The target is a RidA family protein from a Chloroflexota bacterium.

Target sequence: MPEQAVDFKAQALFAGLVYNEAGEPVEVAHIGGEAHYAIPDDGFLRHVEAHVVDDAVLVQLQEQVSAVQDELVQAMLSMLGKEDIFTKAALEASVRNLKENVRQSQQAQWQPWLRMLGFRVVVNVHGEVVEVIYPEQPEGDE

Starting binder sequence: SSFVFFLLMILAILLAIRNGPGGPPSAEPIRPFLRPFFGPDFPEELIEKMVRKIEEESPEELRRKMRRLLEKIRERLSQ

Predicted structure:
């Protein structure tokens, strides 16, 4: 018996947040105990392993975070109110390993919050991520 | 587009704090979002400190800091 093993293949991190290019919702189906996104394609359902789609989203997130790592670390250090080399190193490690951190957490608990805020992932019939749709930003804050 | 996804994760956390139901702002709902971002080994006391800082900051100061961060990130990624 695995002790505390995370079975990421049994989970769909973005369940309820995925749509095809026609705007139709993509449901999650379990096949052989593994989660799949069932992508509507002209009356058919194309099943793609959820971890493949999820990994593609997480890779894109990791790339974006890495590109602005210094800005993010500095903002978080400023929020904490004090710079020291141990806190900075911990923040840098978190930013650097974001994809692995999300995978290891097995915590898709933020799915309902992302849905409420309007996050959506758009995939094509091959399961490739073609767009991520975000909630309207308050343009009139000023 | 991937830039927008990242910004929206950060913005969603901050907006949830500011635009939650009409009581005083609380960062307790943000904890489940922080652990996946920082990982299982990130010190809990630093997460606690970050939560408290978010709760203590006025909504206007937090909005201003968020806007500055978003502008800097947008500038970096446009190059």
């Amino acid at each position: 018996m695995p002790e505390q093993a995370v079975d990421f293949k049994a989970q769909a991190l973005f369940a309820g947040l995925v749509y095809n290019e026609a705007g139709e919702p993509v449901e999650v189906a379990h096949i052989g105990g593994e989660a799949h996104y069932a992508i509507p394609d002209d009356g058919f359902l194309r099943h793609v392993e959820a971890h493949v789609v999820d990994d593609a989203v997480l890779v894109q997130l990791q790339e974006q975070v890495s590109a602005v790592q210094d800005e993010l670390v500095q903002a978080m250090l400023s929020m904490l109110g004090k710079e020291d080399i141990f806190t900075k190193a911990a923040l840098e490690a978190s930013v650097r390993n974001l994809k692995e951190n999300v995978r290891q957490s097995q915590q898709a608990q933020w799915q309902p919050w992302l849905r409420m805020l309007g996050f959506r992932v758009v995939v094509n019939v091959h399961g490739e991520v073609v767009e991520v749709i975000y909630p309207e930003q308050p343009e009139g804050d000023e | 587009s991937s830039f927008v996804f990242f910004l929206l994760m950060i913005l969603a956390i901050l907006l949830a704090i500011r635009n939650g139901p009409g009581g005083p702002p609380s960062a307790e709902p943000i904890r489940p979002f922080l652990r996946p971002f920082f990982g299982p080994d990130f010190p809990e006391e630093l997460i606690e400190k970050m939560v408290r800082k978010i709760e203590e900051e006025s909504p206007e100061e937090l909005r201003r800091k968020m806007r500055r961060l978003l502008e800097k990130i947008r500038e970096r990624l446009s190059q």

All structures and outcomes below are computed predictions, plausible but untested by experiment.

The first round combines M50F and K65R. In the binder, Met50 of helix 3 rests against the target's Met76 and Leu80, while Lys65 of helix 4 makes no lasting contact. The variant is predicted to bind more avidly than the starting design, and both swaps are kept. The pose shifts, Phe50 extends its reach to the target's Met79 and Leu91, and Arg65 meets Met79 and hydrogen-bonds to the target's Ser78. The ring probably fills this hydrophobic patch better, though either swap could be responsible.

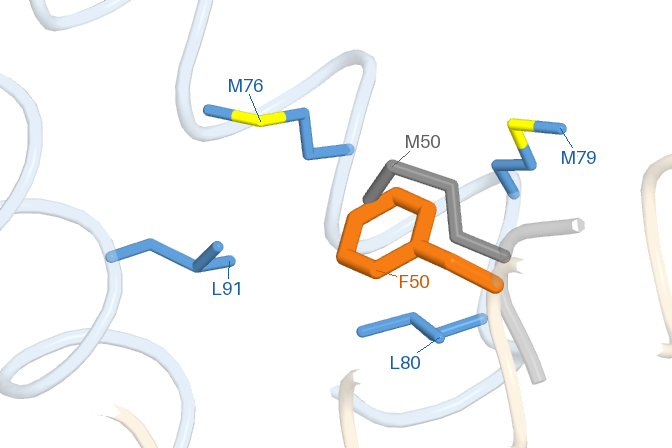
M50F beside the target's Met76, Met79, Leu80 and Leu91, with the old side chain gray, the new one orange and target residues blue. Each close-up shows one of several predicted models, with close polar atoms joined by dashes; the description keeps to bonds found in a majority of the models.

Round two brings F5K, G20Q and F37A. The binder's Phe5, in helix 1, lies along the target from Tyr134 to Gln137; Gly20 sits in a loop without steady contact; and Phe37, in helix 2, touches the target's Leu98. Scoring the trio predicts far poorer binding, and it is dropped. The binder can no longer be placed reliably. Removing two aromatic rings may cost too much hydrophobic surface, but the swaps cannot be separated.

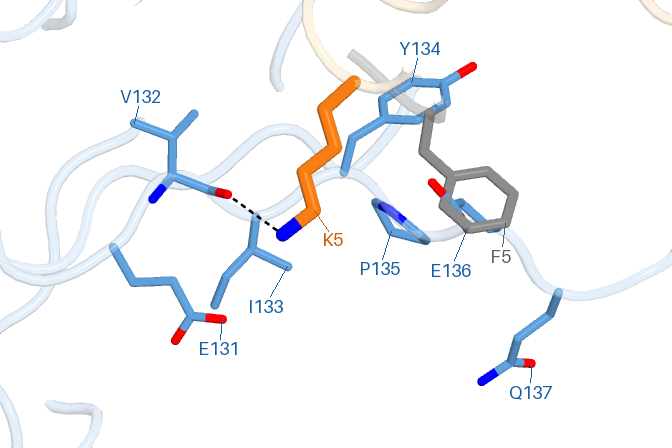
F5K with the target's residues Glu131 to Gln137.

Round three makes F38L alone. The binder's Phe38, in helix 2, contacts the target's Met76 and Ser94, with backbone hydrogen bonds to Ser94 and Asn101. Introducing F38L is expected to raise binding, and it joins the best design so far. Leu38 retains only the Ser94 interactions, but the binder's Phe3 gains contacts with the target's Gln64, Val65 and Tyr134. The smaller side chain may let the binder seat itself better elsewhere.

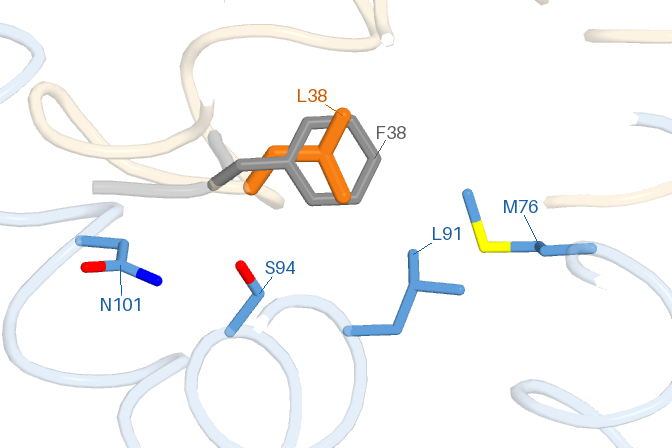
F38L with the target's Met76, Leu91, Ser94 and Asn101.

Round four tries F3P, G20E and F42L. The binder's Phe3, in helix 1, touches the target's Leu61, Val65 and Tyr134 and bonds through its backbone to Gln64. Of the binder's loop residues, Gly20 has no steady partner and Phe42 covers the target's Ala90 and Leu91. With these swaps, the target is predicted to find the binder a far looser partner, so none is retained. No dependable pose emerges, leaving no contacts to show which swap matters.

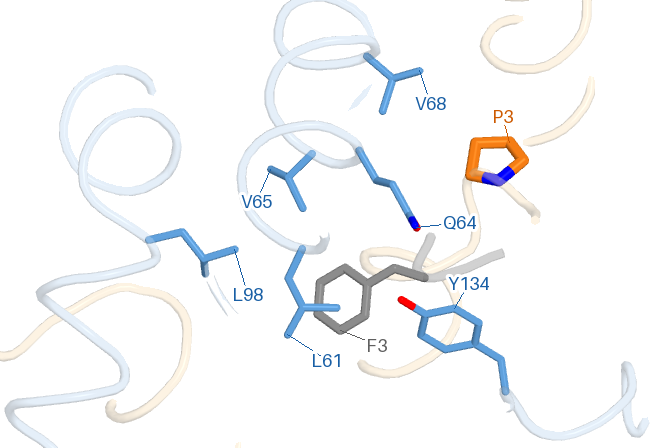
F3P, with the variant laid onto the earlier design's pose, near the target's Leu61, Gln64, Val65, Val68, Leu98 and Tyr134.

Round five pairs F5Q with P36A. The binder's Phe5 now only grazes the target's Gln137, and Pro36, in helix 2, leans on the target's Ser105 and Trp110. The predicted verdict is greatly improved binding, and both swaps go forward. Gln5 settles against the target's Tyr134, and Ala36 forms a backbone-to-backbone hydrogen bond with the target's Val102. Replacing proline frees a backbone NH, which may permit that bond, although the pair shares the credit.

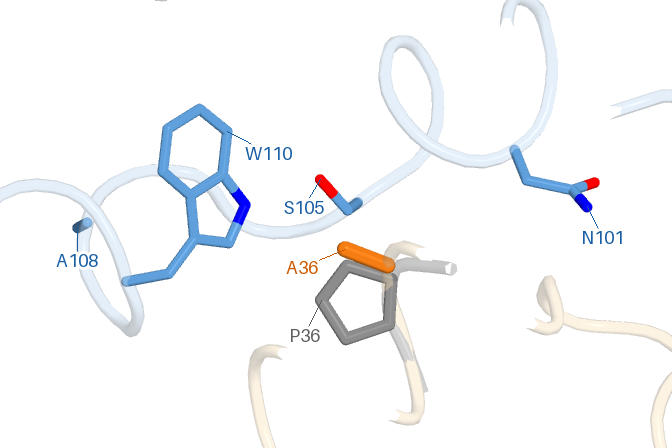
P36A with the target's Asn101, Ser105, Ala108 and Trp110.

Round six tests P32A, in binder helix 2, where the proline touches the target's Gln109 and Trp110. The variant is predicted to bind far less avidly than the best design so far and is set aside. Ala32 keeps only Gln109, and the binder's Phe37 loses the target's Val65, Met76 and Val95. In this setting, the rigid proline may hold helix 2 where Phe37 can reach them.

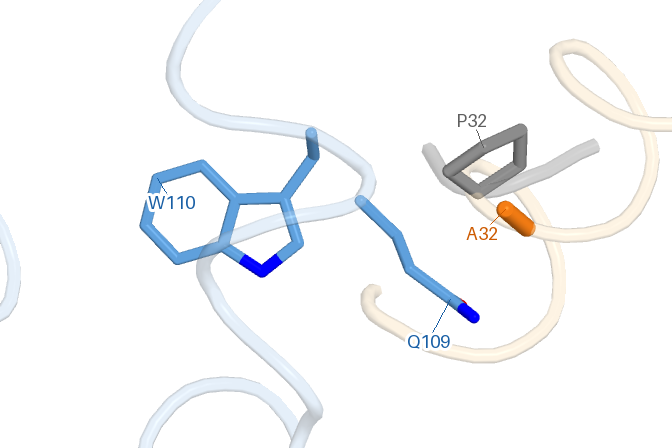
P32A with the target's Gln109 and Trp110.

Round seven combines P29R and L69E. The binder's Pro29, in helix 2, meets the target's Trp113, and Leu69, in helix 4, lies across the target's Glu71, Leu72 and Ala75. Scoring the pair predicts much poorer binding, and it is discarded. Arg29 still reaches Trp113, but Glu69 retains only Ala75. A carboxylate probably suits this partly hydrophobic spot beside Glu71 badly, though P29R may contribute.

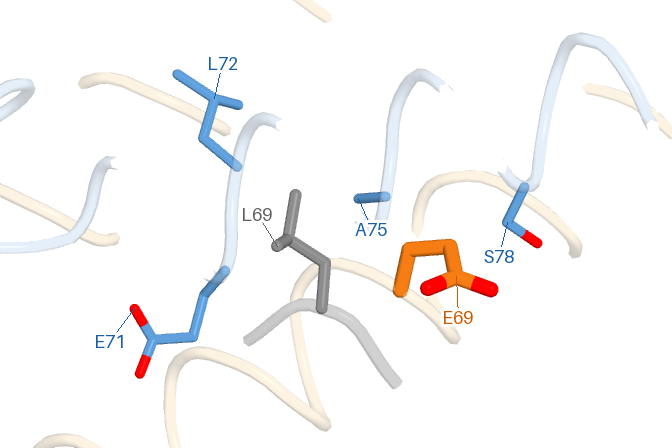
L69E with the target's Glu71, Leu72, Ala75 and Ser78.

Round eight makes I13V in binder helix 1, where the isoleucine touches the target's Leu117. Introducing it should, by prediction, leave binding roughly intact, and the best design so far stands. Val13 also reaches Leu117, so the missing carbon seems dispensable.

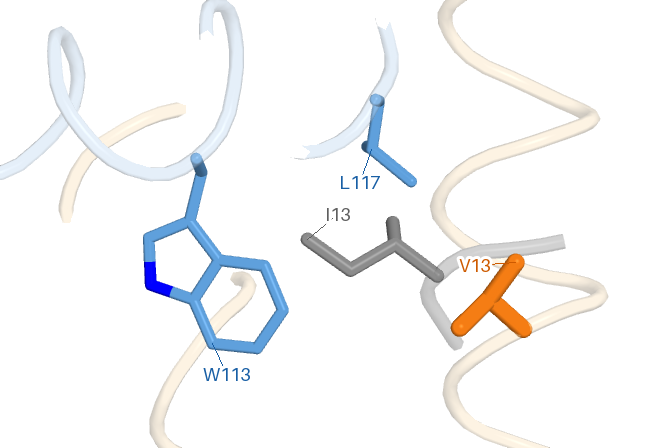
I13V with the target's Trp113 and Leu117.

Round nine joins L38I and F50L. The binder's Leu38 at this stage contacts the target's Met76 and Ser94, with backbone bonds to Ser94 and Asn101, while Phe50 covers the target's Met76, Met79 and Leu80. If both are engineered in, the target is expected to find a much looser partner, and neither is kept. Ile38 preserves the hydrogen bonds but loses Met76, and Leu50 holds only Leu80. Uncovering the target's methionines plausibly explains the decline.

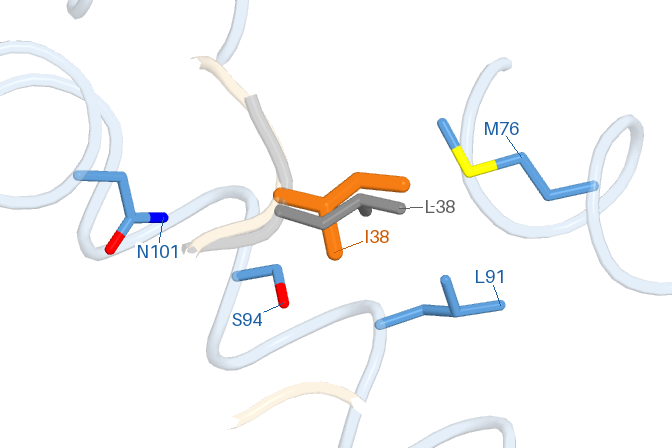
L38I with the target's Met76, Leu91, Ser94 and Asn101.

Round ten tries M9L and F50W. The binder's Met9, in helix 1, touches the target's Leu114, Tyr134 and Pro135, and Phe50 lies on the target's Met76, Met79 and Leu80. The computed verdict is worsened binding, so the pair is left behind. Trp50 adds the target's Leu91 and a hydrogen bond to the Met76 backbone, but the binder's Phe37 loses Met76. Leu9 trades Leu114 and Tyr134 for the target's Gln137. Either the bulkier ring or leucine's shorter reach could be at fault.

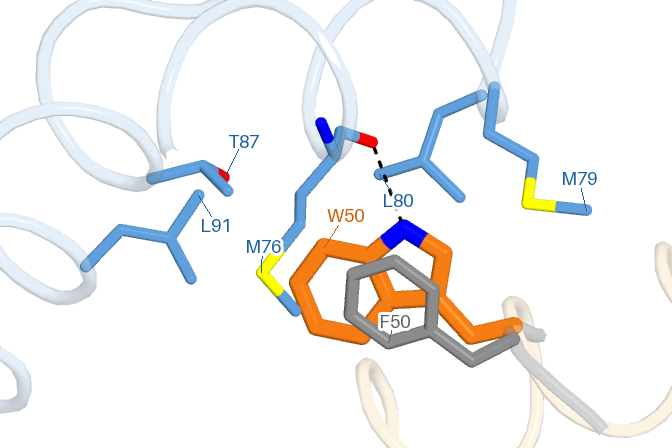
F50W with the target's Met76, Met79, Leu80, Thr87 and Leu91.

Round eleven combines F3Y with I13V. The binder's Phe3 rests on the target's Gln64, Val65 and Val68, and Ile13 on the target's Leu117. The variant is expected to bind less avidly than the best design so far and is dropped. Val13 keeps its contact, while Tyr3 leaves both target valines and sits against Gln64 and Ala67. Since I13V alone is about neutral, the likelier cause is a hydroxyl ill suited to those nonpolar residues.

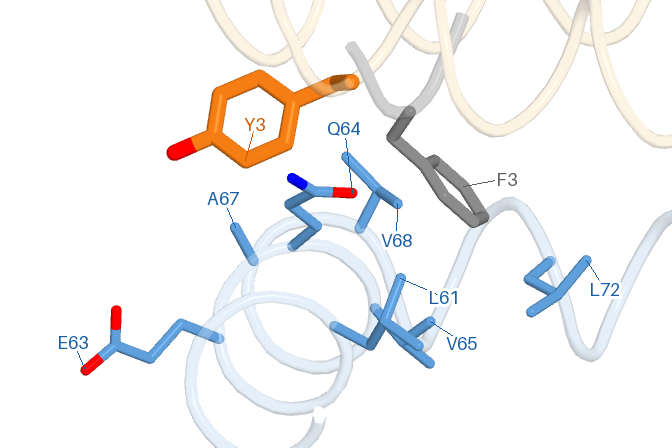
F3Y with the target's Leu61, Gln64, Val65, Ala67 and Val68.

Round twelve makes E57D in a binder loop, where the glutamate just brushes the target's Met79. Scoring it predicts far poorer binding, and it is not adopted. Asp57 has no steady target contact, and the binder's Arg65 loses its hydrogen bond to the target's Ser78. The longer glutamate may help position that arginine, but the contacts hardly explain so large an effect.

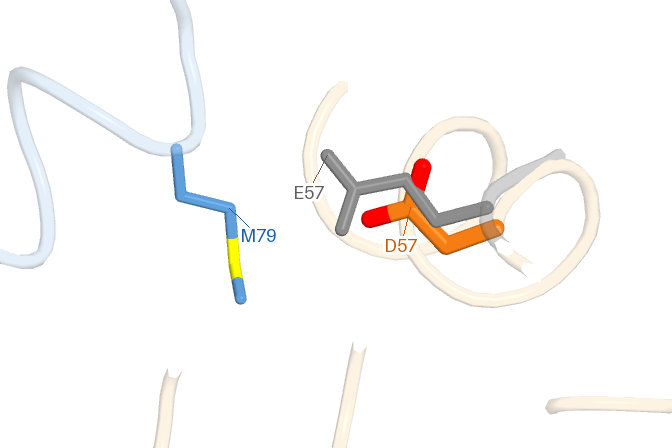
E57D with the target's Met79.

Round thirteen brings S2K, F37L and K49E. The binder's Ser2, in helix 1, hydrogen-bonds to the target's Gln64 and touches Tyr134. Its Phe37 contacts the target's Val65, Met76, Val95 and Leu98, and its Lys49, in helix 3, lies on the target's Leu80 near the like-charged Lys82. Introducing all three is predicted to lower binding sharply, and they are discarded. Lys2 only skims Tyr134, and Glu49 stays on Leu80. Leu37 keeps Leu98 and a backbone bond to the target's Asn101 but loses the rest. Lost packing may outweigh any relief of charge repulsion.

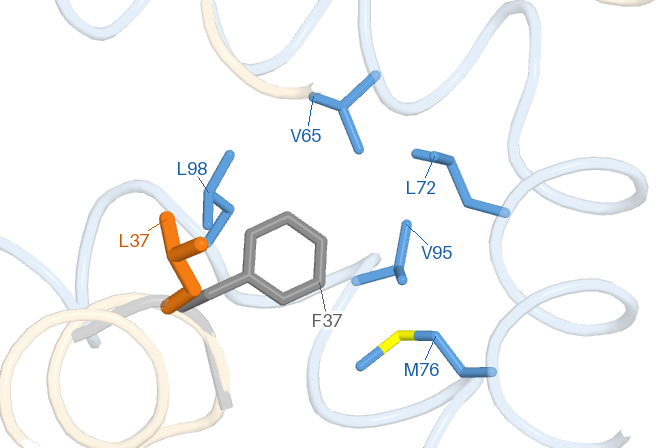
F37L with the target's Val65, Leu72, Met76, Val95 and Leu98.

Round fourteen tests I13A, shortening the binder side chain that meets the target's Leu117. With this swap, the target is expected to find an essentially unchanged partner, and Ile13 stays. Ala13 makes only faint contact with Leu117, suggesting that this interaction contributes little.

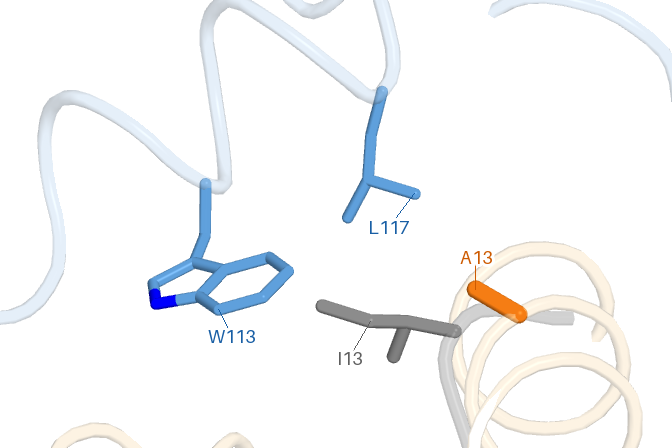
I13A with the target's Trp113 and Leu117.

Round fifteen combines S2K, F3P and P32A. The binder's Ser2 engages the target's Gln64 and Tyr134, its Phe3 the target's Gln64, Val65 and Val68, and its Pro32 the target's Gln109 and Trp110. The predicted verdict is improved binding, and all three enter the best design so far. Lys2 touches Gln64 and Tyr134 and hydrogen-bonds to the backbone of the target's Val132. Pro3 fits against the target's Gln64, Ala67 and Val68, and Ala32 gains a backbone bond to Gln109. The binder's Phe6 also picks up the target's Gln64, Val65 and Leu98. Each swap has appeared in a variant that fared far worse, so their value seems to depend on context, perhaps through a reseating of helix 1.

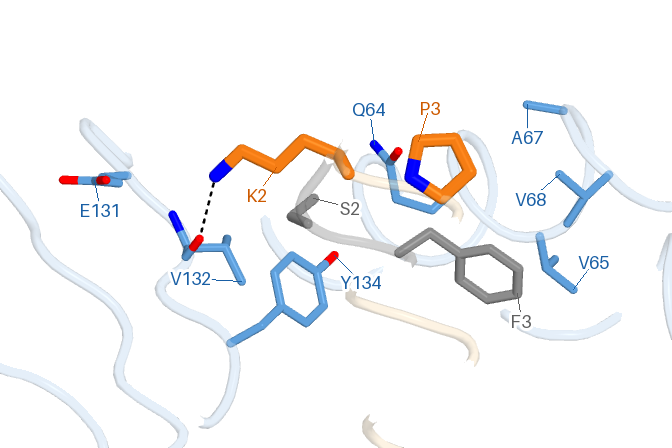
F3P and S2K with the target's Gln64, Val65, Ala67, Val68, Glu131, Val132 and Tyr134.

Round sixteen pairs F42L with R76K. The binder's Phe42 covers the target's Ala90 and Leu91, while Arg76, in helix 4, forms a salt bridge with the target's Glu71 and a hydrogen bond to the Ala67 backbone. The variant is predicted to bind less avidly than the best design so far and is dropped. Both new residues preserve those contacts, so the cause is unclear, although the binder's Pro3 and Phe6 lose some packing.

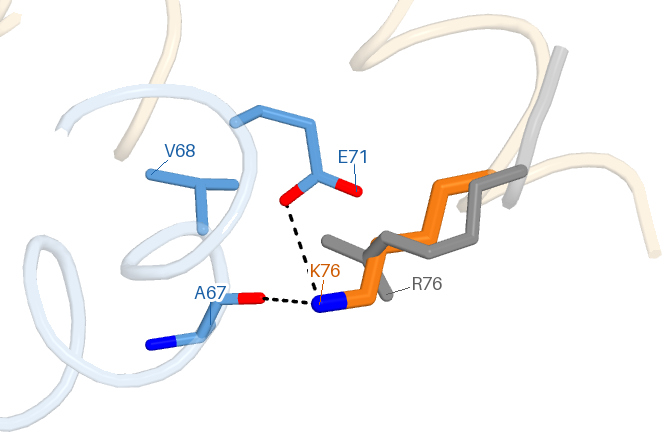
R76K with the target's Ala67, Val68 and Glu71.

Round seventeen combines M66E and R76K, both in binder helix 4. Met66 has no steady target contact, and Arg76 engages the target's Glu71 and Ala67. Scoring the pair predicts far poorer binding, and neither swap is kept. Lys76 retains the salt bridge but not the Ala67 bond, and the binder's Lys2 loses its hold on the target. Glu66 also stays clear of the target, so any harm from it is presumably indirect, perhaps through the binder's own fold.

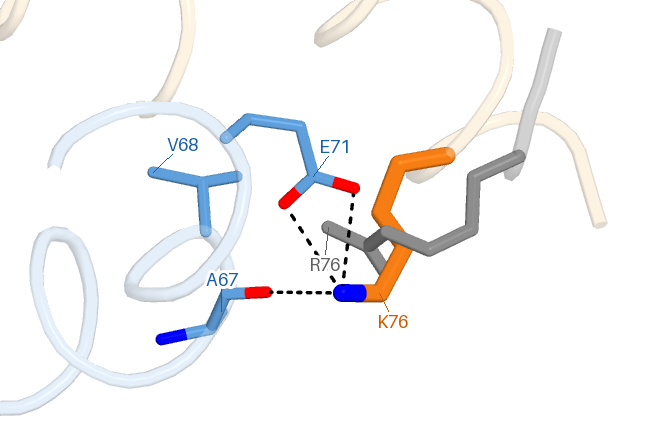
R76K with the target's Ala67, Val68 and Glu71.

Round eighteen tries P3D and K72Y. The binder's Pro3 sits against the target's Gln64, Ala67 and Val68, while Lys72, in helix 4, is in marginal contact with the target's Glu71. Introducing both is expected to lower binding greatly, and they are set aside. No trustworthy pose results. A charge on the largely nonpolar site of Pro3 is a plausible cause, as is losing a positive charge near Glu71.

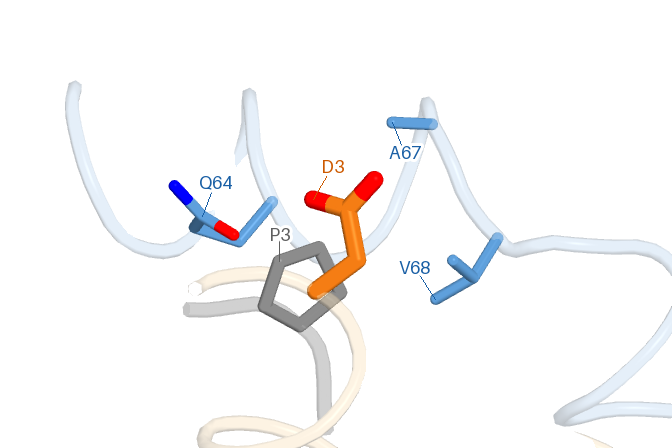
P3D with the target's Gln64, Ala67 and Val68.

Round nineteen brings F6V, P21T and P29Q. The binder's Phe6, in helix 1, nestles among the target's Leu61, Gln64, Val65, Leu98 and Tyr134. Its loop residue Pro21 has no steady partner, and its Pro29 grazes the target's Trp113. With these swaps, the target is predicted to find a far looser partner, and none goes forward. Thr21 reaches the target's Met116 and Gln29 still grazes Trp113, but Val6 keeps only Gln64 and Tyr134. Valine is probably too short for this hydrophobic pocket, though the proline swaps may also matter.

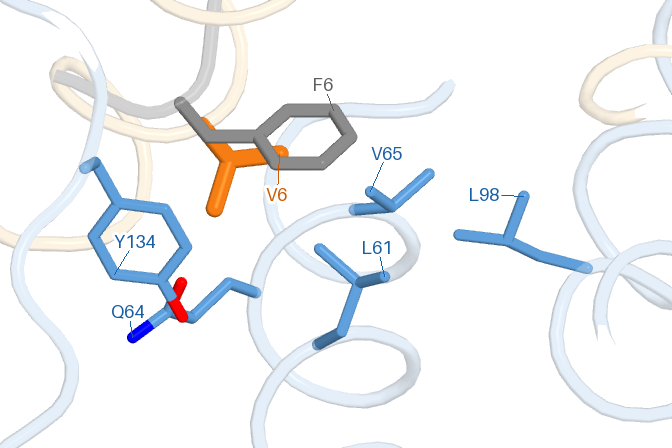
F6V with the target's Leu61, Gln64, Val65, Leu98 and Tyr134.

The best design overall comes from round fifteen and carries S2K, F3P, F5Q, P32A, P36A, F38L, M50F and K65R. It is predicted to bind far better than the starting design, through a confidently modelled interface.

Final binder sequence: SKPVQFLLMILAILLAIRNGPGGPPSAEPIRAFLRAFLGPDFPEELIEKFVRKIEEESPEELRRRMRRLLEKIRERLSQ

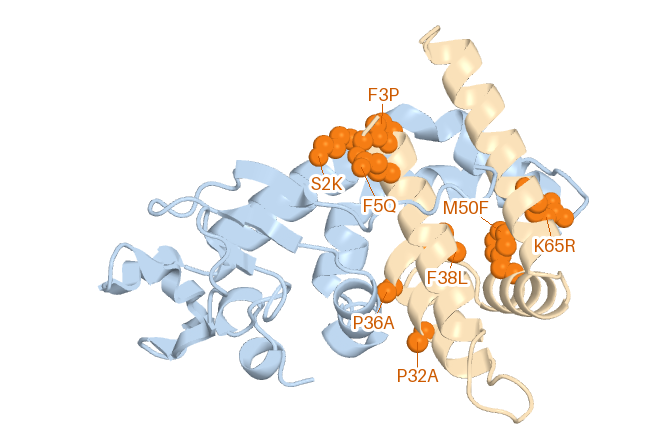
The final complex, with the target pale blue, the binder pale orange and side chains that differ from the start as orange spheres.

For this target, the predictions favor broad hydrophobic coverage supported by a few polar bonds. Phenylalanine suits binder position 6, among the target's Leu61, Val65 and Leu98; position 37, beside Leu98; position 42, over Ala90 and Leu91; and position 50, on Met76, Met79 and Leu80. Leucine is preferred to phenylalanine at binder position 38, whose backbone bonds to the target's Ser94 and Asn101. The binder's Met9 against the target's Leu114 and Tyr134, and its Leu69 against Leu72 and Ala75, extend the nonpolar surface.

Among polar residues, the predictions favor the binder's Arg76 at the target's Glu71, Arg65 near Met79, Gln5 at Tyr134, and glutamate over aspartate at binder position 57. Alanine suits binder position 36, while Lys2, Pro3 and Ala32 are supported only as a set. Binder position 13 tolerates smaller side chains. The predictions discourage shrinking the four phenylalanines, enlarging position 50 to tryptophan, placing tyrosine at position 3, and putting acidic residues at positions 3, 66 or 69, although these cautions rest on swaps made in combination.